Tuning a nanobody against a bacterial universal stress protein

An arginine projects from a loop of this bacterial universal stress protein, between a helix and a strand that together with the loop form the site. The binder is a 125-residue nanobody. Every structure here is modelled, and every verdict on binding is a prediction from the modelled interface, not a measurement.

Target sequence: MEIKKILFPTDFMEGTVQAIPYAVDLAKKYGARLYIIHVIHEVTRATGLYVPHIAVDELYKSMQAEAEKEITRVYLEELRGFGDVEYKVLTGIPYEEIINFAENNAMNMIVMGTHGRKGLDRLFFGSTAEKVVKGAHCPVLTVRAKEFSE

Starting nanobody: EVQLVESGGGLVEAGGSLRLSCVASGLTSDLGLMAWFRQVPGQEREFVSHIRTSDGRTYYADSVKGRFTISRDNAKNAMYLQMNELKPDDTAVYYCAASLIGFSSNISPNLVQFWGQGTQVTVSS

A model of the two together, with the target as the first chain:
């Protein structure tokens, strides 16, 4: 088995952020490229509301720019000096885009958190993570977030 | 803190060449890549090229591939952009840039932590 491509999907939430050290450590150990992706949830599908195409395009551009800034702001300490990272901002349904990206780009492994929101029940297994585990055709390593007190 | 200083801009006729230089100073040991961007007034900064510090791999925008060559001198903390076969469309302010993360693809300005002040390149027809 060769591990050369490791996928780390992120929503930038604290529970997901805690998974990055595992992705980086494995990427270093295997000499693998780390792929960081963020999926912007599709507004027209998620809301059911009609929105003019131009207004939707400007919203997605703004969200993409912010996601790119968040990659470096949130993950800088873990990625500092690590020299083989790709990033991609996608639009769609998170679990679908994660599974499709992994398959279309031949990911050898997915490393992801199980909780997206601060303060989620420790026993709760997030729906995105559940669907990725069920649907992915490569190994999925799930990292459970440590709960933080206020 | 990292400071970046560009030089080498100027006026050149179409088909000519220029070499841009960028010297980095300050806390440069953690840089993951150094890059060139360019900007035409009224437009967003456009990725031109970058070089990763860890392994020297280079990346180019399609519009400059085959004409521009990026290189780095680790001892001087300097990066260079050799620009050949210049076209009027290459006219822009060229910025030296740096990221703390070693990306392996073209990057947007939103991934850059440090910017130089820019140097003007003008290509006359």
């Amino acid at each position: 088995m060769e591990i050369k491509k490791i996928l780390f999907p992120t929503d930038f939430m604290e529970g997901t952020v805690q998974a990055i050290p595992y992705a980086v450590d494995l990427a270093k150990k295997y000499g693998a490229r780390l792929y960081i992706i963020h999926v912007i949830h599709e507004v027209t599908r998620a809301t059911g509301l009609y929105v003019p195409h131009i207004a939707v395009d400007e919203l997605y551009k703004s969200m993409q720019a912010e996601a790119e800034k968040e990659i470096t702001r949130v993950y800088l300490e873990e990625l500092r000096g690590f020299g083989d990272v790709e990033y991609k901002v996608l639009t769609g349904i998170p679990y679908e885009e994660i599974i499709n990206f992994a398959e279309n780009n031949a990911m050898n492994m997915i490393v992801m958190g199980t909780h997206g929101r601060k303060g989620l029940d420790r026993l709760f297994f997030g729906s995105t993570a559940e669907k990725v585990v069920k649907g992915a055709h490569c190994p999925v390593l799930t990292v459970r977030a440590k709960e933080f007190s206020e | 803190e990292v400071q970046l200083v560009e030089s080498g801009g100027g006026l050149v006729e179409a088909g000519g060449s220029l070499r841009l230089s960028c010297v980095a100073s300050g806390l440069t040991s953690d840089l993951g890549l150094m890059a060139w961007f360019r900007q035409v007034p009224g437009q967003e900064r456009e990725f031109v090229s970058h070089i990763r510090t860890s392994d020297g791999r280079t990346y180019y925008a399609d519009s400059v591939k085959g004409r521009f060559t990026i290189s780095r001198d680790n001892a001087k903390n300097a990066m260079y952009l050799q620009m050949n076969e210049l076209k009027p469309d290459d006219t822009a302010v060229y910025y030296c840039a740096a990221s703390l993360i070693g990306f392996s693809s073209n990057i947007s300005p939103n991934l850059v932590q440090f910017w130089g002040q820019g140097t003007q390149v003008t290509v006359s027809s």

Numbering is sequential along each chain, not an antibody scheme. Initially, CDR3 pairs its backbone with the target strand at Val85 and reaches across the helix from Ala65 to Leu79. CDR1 meets that arginine, Arg80, and CDR2 meets the target's Gly83 and Asp84. Mutations are always in the nanobody, and each candidate is built on and compared with the template, the best design so far.

1. D30T/S105F is expected to be a weaker binder than the starting design. In CDR1, Asp30 forms a salt bridge with the target's Arg80, which neutral Thr30 only grazes. In CDR3, Phe105 gains contact with the target's Glu86 and Tyr87, while Ser104 loses its hydrogen bond to the target's Arg33. The lost charge pair may matter, but the mutations are not separated.

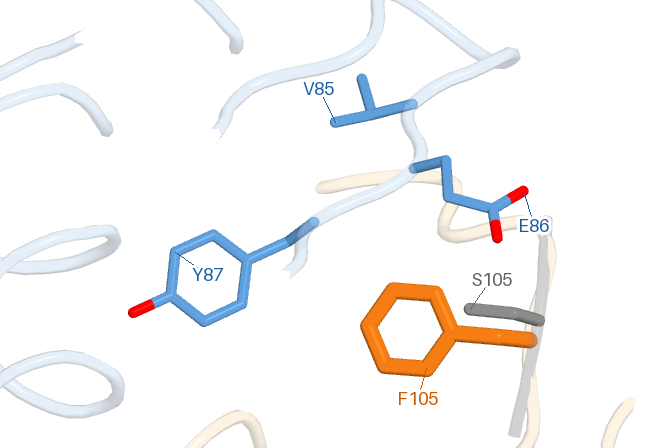
S105F beside the target's Val85, Glu86 and Tyr87, with the old side chain gray, the new one orange and target residues blue. Only one of the repeated predictions is pictured each time, with dashes for its possible hydrogen bonds; only those that persist from model to model count as bonds in the text.

2. With S104K/L111W, a far weaker binder is expected, and the model finds no reliable placement. Ser104 normally hydrogen-bonds to the target's Arg33 and Val85, and Leu111 rests against its Glu68. Lysine might be repelled by Arg33, or tryptophan might be too bulky.

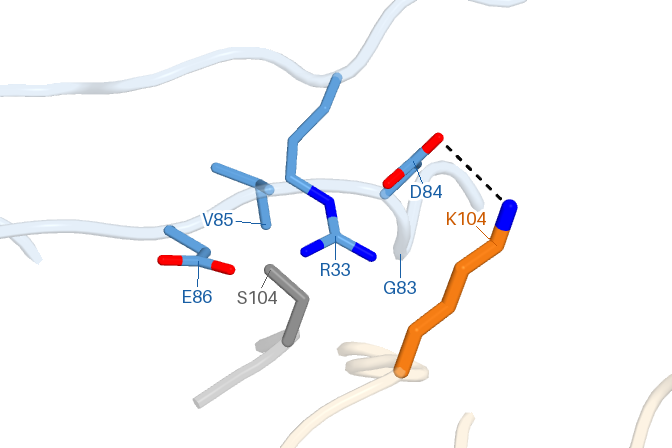
S104K near the target's Arg33, Asp84 and Val85.

3. I101F/S104R is also expected to be a far weaker binder. Phe101 keeps isoleucine's contacts with the target's Thr72, Leu76 and Leu79 but misses Val85. Arg104 gains a salt bridge to the target's Asp84, yet sits beside positive Arg33 and loses serine's hydrogen bonds to Val85. Disturbed strand pairing plausibly outweighs the new bridge.

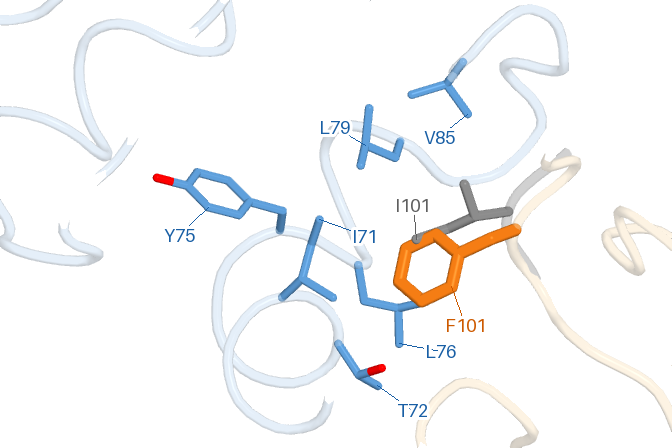
I101F among the target's Thr72, Leu76, Leu79 and Val85.

4. L100E/S108Y is expected to be a stronger binder and becomes the template. Glu100 in CDR3 keeps leucine's contact with the target's Leu76 and takes over the Arg80 salt bridge from the nanobody's Asp30. Glutamate can supply both a short hydrocarbon stem and a charged tip. Tyr108 leans on the target's Glu68, replacing serine's hydrogen bond. This pair alone cannot show which mutation helps.

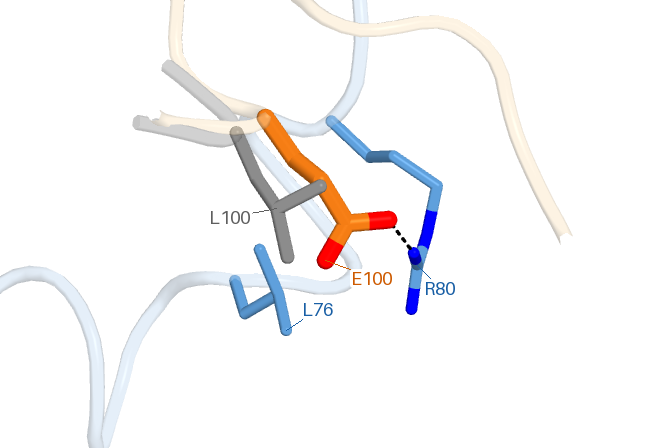
L100E beside the target's Leu76 and Arg80.

5. R52M/S105Q gives what is expected to be a stronger binder, and both mutations are carried forward. Met52 in CDR2 still touches the target's Gly83, but sheds arginine's salt bridge with Asp84 and its like-charge encounter with Arg33. The nanobody's Arg57 now pairs with Asp84 instead. Gln105 swaps serine's hydrogen bond to the target's Glu86 for contact along that residue and a hydrogen bond to the Tyr87 backbone. Either change could be responsible.

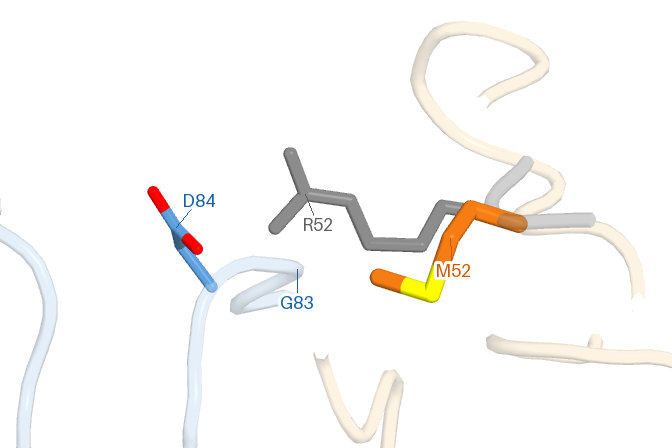
R52M next to the target's Gly83 and Asp84.

6. For R57Y/I101N, the expectation is a far weaker binder, with no dependable docked structure. Tyrosine cannot reproduce Arg57's salt bridge with the target's Asp84. Asparagine puts a polar amide where Ile101 covers the target's Thr72, Leu76 and Leu79. Both losses could be costly.

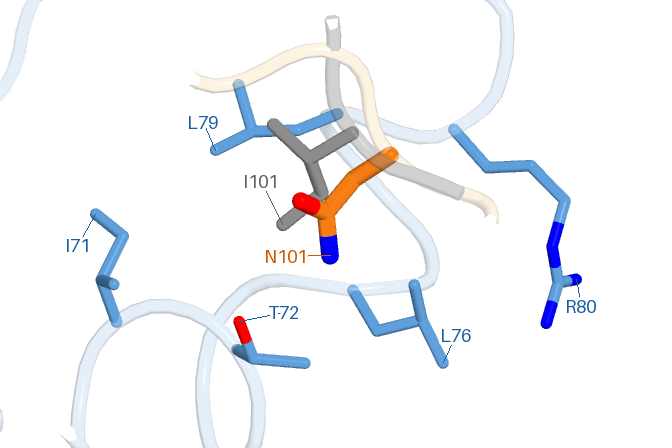
I101N, overlaid on the template's pose, near the target's Thr72, Leu76 and Leu79.

7. F103W/L111V is expected to bind about as well as the template, which stays. Phe103 lies against the target's Ile71, Val85 and Tyr87, and tryptophan extends this to Leu79 and Glu86. Val111 settles against the target's Glu68 and Tyr87, which leucine only brushes. Ser104 loses a hydrogen bond to the target's Asp84. A larger ring seems to fit, but broader contact brings no net gain.

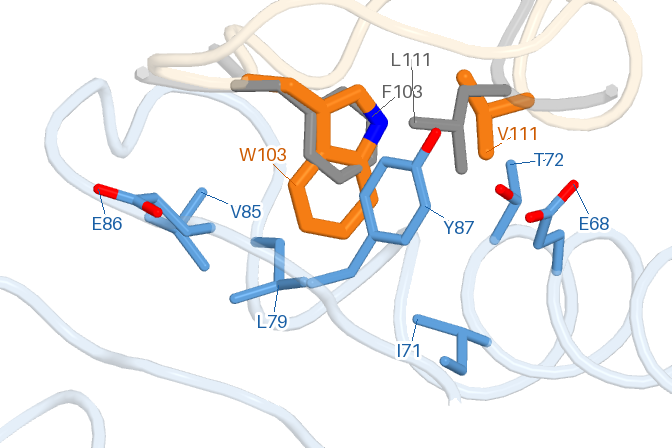
F103W/L111V with the target's Glu68, Ile71, Leu79, Val85 and Tyr87.

8. I101Y/F103N is expected to be a far weaker binder, and its position on the target is unresolved. Ile101 and Phe103 together cover a largely nonpolar patch between the target's helix and strand, including Ile71, Leu76, Leu79 and Val85. A bulky phenol at one position and a small amide at the other probably match it poorly.

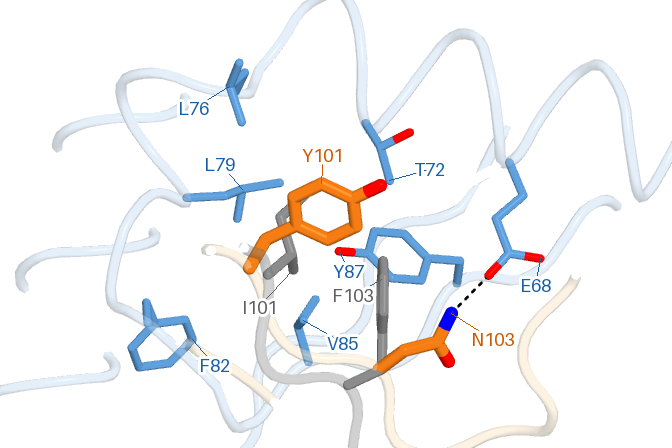
I101Y/F103N near the target's Thr72, Leu76, Leu79, Val85 and Tyr87.

9. M52F is expected to yield a weaker binder. Both side chains touch the target's Gly83, although the nanobody's Glu100 now loses its close packing with Arg80. The rigid ring may nudge the pose, but the local contacts offer no clear explanation.

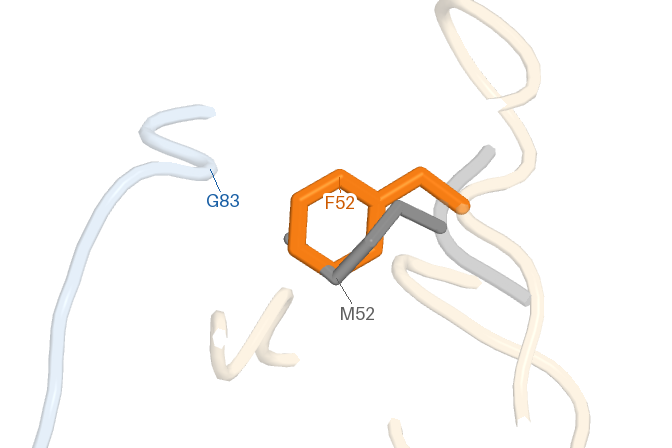
M52F beside the target's Gly83.

10. A far weaker binder is expected from E100A. Alanine forms a backbone hydrogen bond with the target's Gly81, but gives up both the Leu76 contact and the Arg80 salt bridge. The nanobody's Phe103 and Gln113 also lose contacts with the target helix. This single mutation suggests that the side chain at 100 helps seat CDR3.

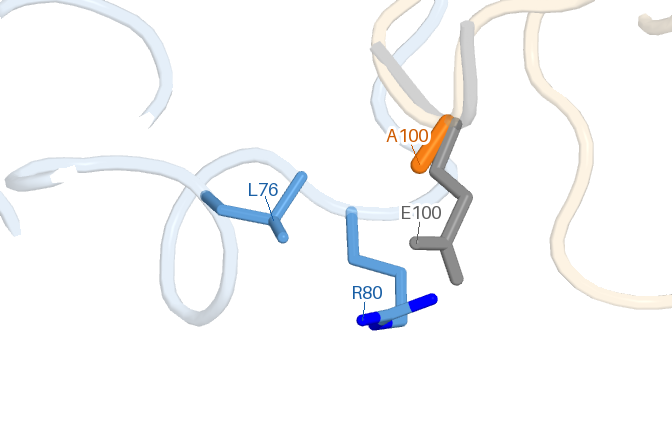
E100A near the target's Leu76 and Arg80.

11. E100L, which restores the starting residue, is expected to be a weaker binder. Leucine keeps the contact with the target's Leu76, and the nanobody's Asp30 resumes its salt bridge with Arg80. The drop is smaller than with alanine, suggesting that covering Leu76 helps and that pairing with Arg80 from this same position helps further.

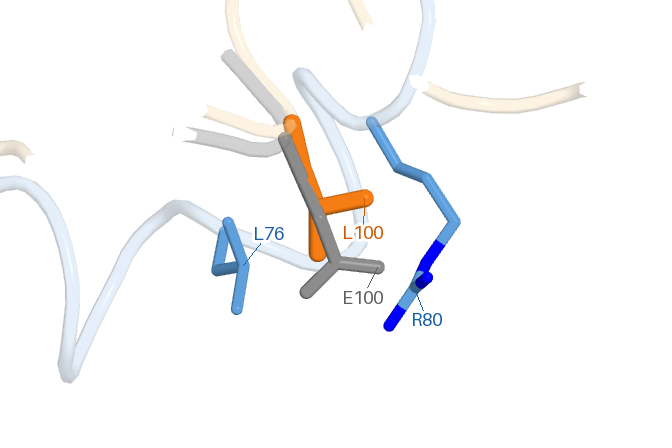
E100L alongside the target's Leu76 and Arg80.

12. N110R is expected to be a far weaker binder. Asn110 in CDR3 hydrogen-bonds to the target's Glu68 and touches Lys69. Arginine makes a salt bridge with Glu68 and reaches Ala65, while the nanobody's Phe103 loses contact with the target's Ile71. The added contacts do not explain the drop, though extra length or positive charge near Lys69 might.

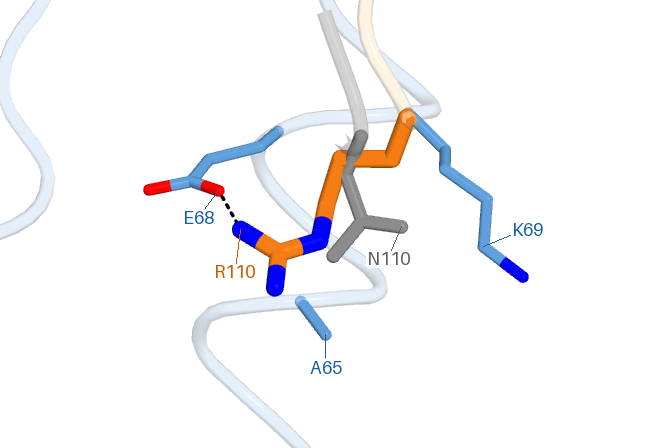
N110R facing the target's Ala65, Glu68 and Lys69.

13. With M52T, expected binding is essentially unchanged, and methionine stays. Threonine makes no lasting contact with the target, so methionine's touch on Gly83 appears dispensable. This CDR2 position seems more sensitive to a bulky ring than to losing contact.

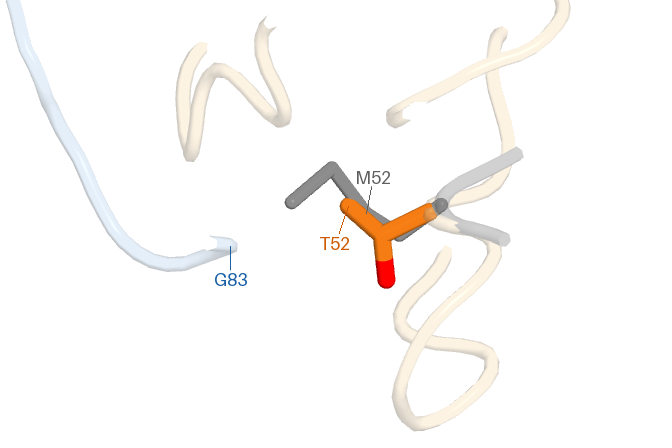
M52T near the target's Gly83.

14. Q105L/Q113S is expected to be a far weaker binder, with no trustworthy pose. Leucine lacks the amide with which Gln105 can hydrogen-bond to the target's Tyr87 backbone. Serine may be too short to replace Gln113, at the end of CDR3, against the target's Thr72. Their separate costs are unknown.

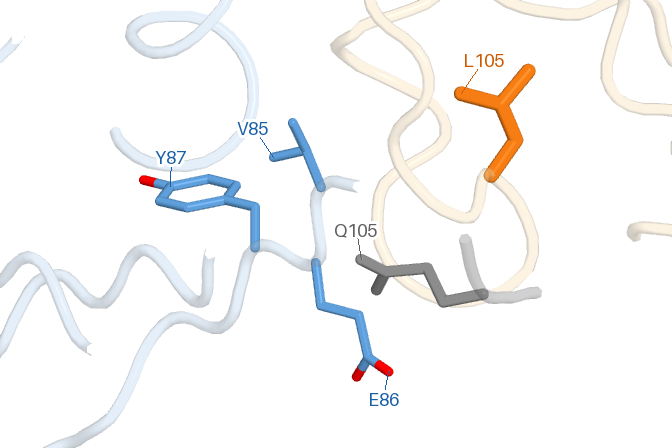
Q105L, overlaid on the template's pose, beside the target's Val85, Glu86 and Tyr87.

15. I101S alone is expected to make a far weaker binder, and the model cannot place it convincingly. Small, polar serine is a poor substitute for isoleucine against the target's Thr72, Leu76 and Leu79. This isolates position 101 and supports reading it as a hydrophobic anchor.

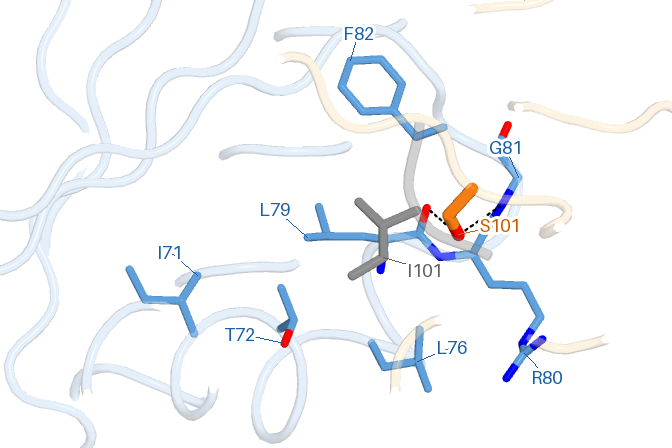
I101S near the target's Thr72, Leu76 and Leu79.

16. A weaker binder is expected with N110L. Leucine touches the target's Ala65, Glu68 and Lys69, but cannot make asparagine's hydrogen bond to Glu68. Together with the arginine result, this suggests that a compact, neutral hydrogen-bond donor suits this charged stretch of helix.

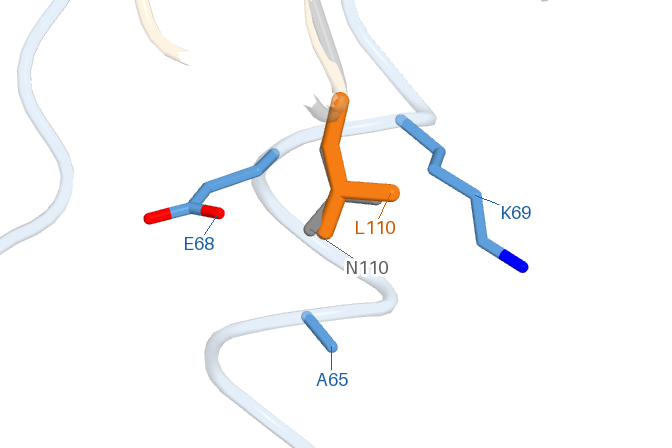
N110L against the target's Ala65, Glu68 and Lys69.

17. Y108S, a return to the starting residue, is expected to be a stronger binder and becomes the template. Where tyrosine simply leans on the target's Glu68, serine hydrogen-bonds to it, and its backbone bonds to the target's Tyr87. The nanobody's Ile101 also regains contact with the target's Val85. A small hydroxyl side chain apparently lets CDR3 settle better, so the gain in candidate 4 probably came from Glu100.

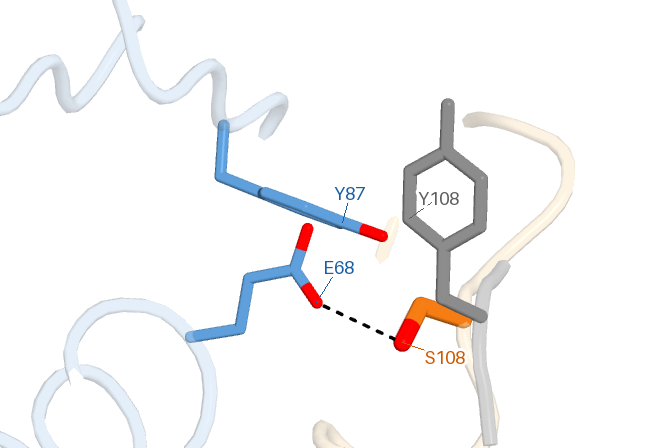
Y108S by the target's Glu68 and Tyr87.

18. I107R is expected to be a weaker binder. Ile107 only skims the target's Tyr87, and arginine finds no steady partner. The nanobody's Gln105 loses both its contact and its hydrogen bond with Tyr87, suggesting that position 107 matters indirectly, by supporting the shape of CDR3.

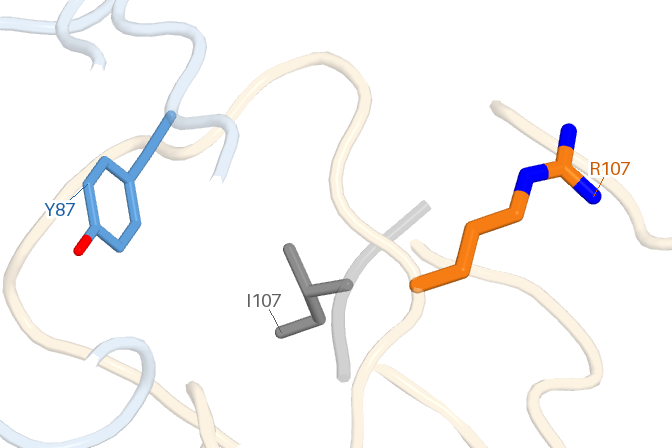
I107R near the target's Tyr87.

The best design overall is candidate 17, which carries R52M/L100E/S105Q relative to the start. It is expected to be a far stronger binder than the starting nanobody, and its interface is predicted with confidence.

Final nanobody: EVQLVESGGGLVEAGGSLRLSCVASGLTSDLGLMAWFRQVPGQEREFVSHIMTSDGRTYYADSVKGRFTISRDNAKNAMYLQMNELKPDDTAVYYCAASEIGFSQNISPNLVQFWGQGTQVTVSS

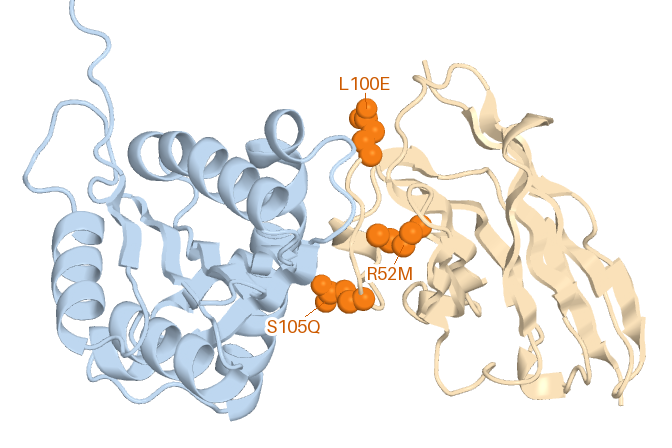
The final complex, with the target pale blue, the nanobody pale orange and side chains that differ from the start as orange spheres.

The predictions favor a binder whose CDR3 pairs with the target strand and covers the nonpolar patch beside it. Position 101 calls for a branched hydrophobic side chain, isoleucine here, against the target's Thr72, Leu76, Leu79 and Val85. An aromatic ring at 103 covers the target's Ile71, Val85 and Tyr87, and glutamate at 100 reaches both Leu76 and Arg80.

Around that core, the models favor modest polar side chains, with Ser108 and Asn110 hydrogen-bonding to the target's Glu68. The nanobody's Gly102, Ser104 and Gln105 follow the target strand, Gln113 meets the target's Thr72, and Arg57 pairs with its Asp84, although none of these was tested alone.

The predictions argue against small polar residues at 101, losing the acid at 100, aromatic rings at 52 or 108, leucine at 110, and arginine at 107 or 110. Long positive side chains at 104, beside the target's Arg33, also look risky, though they were tried only alongside other mutations.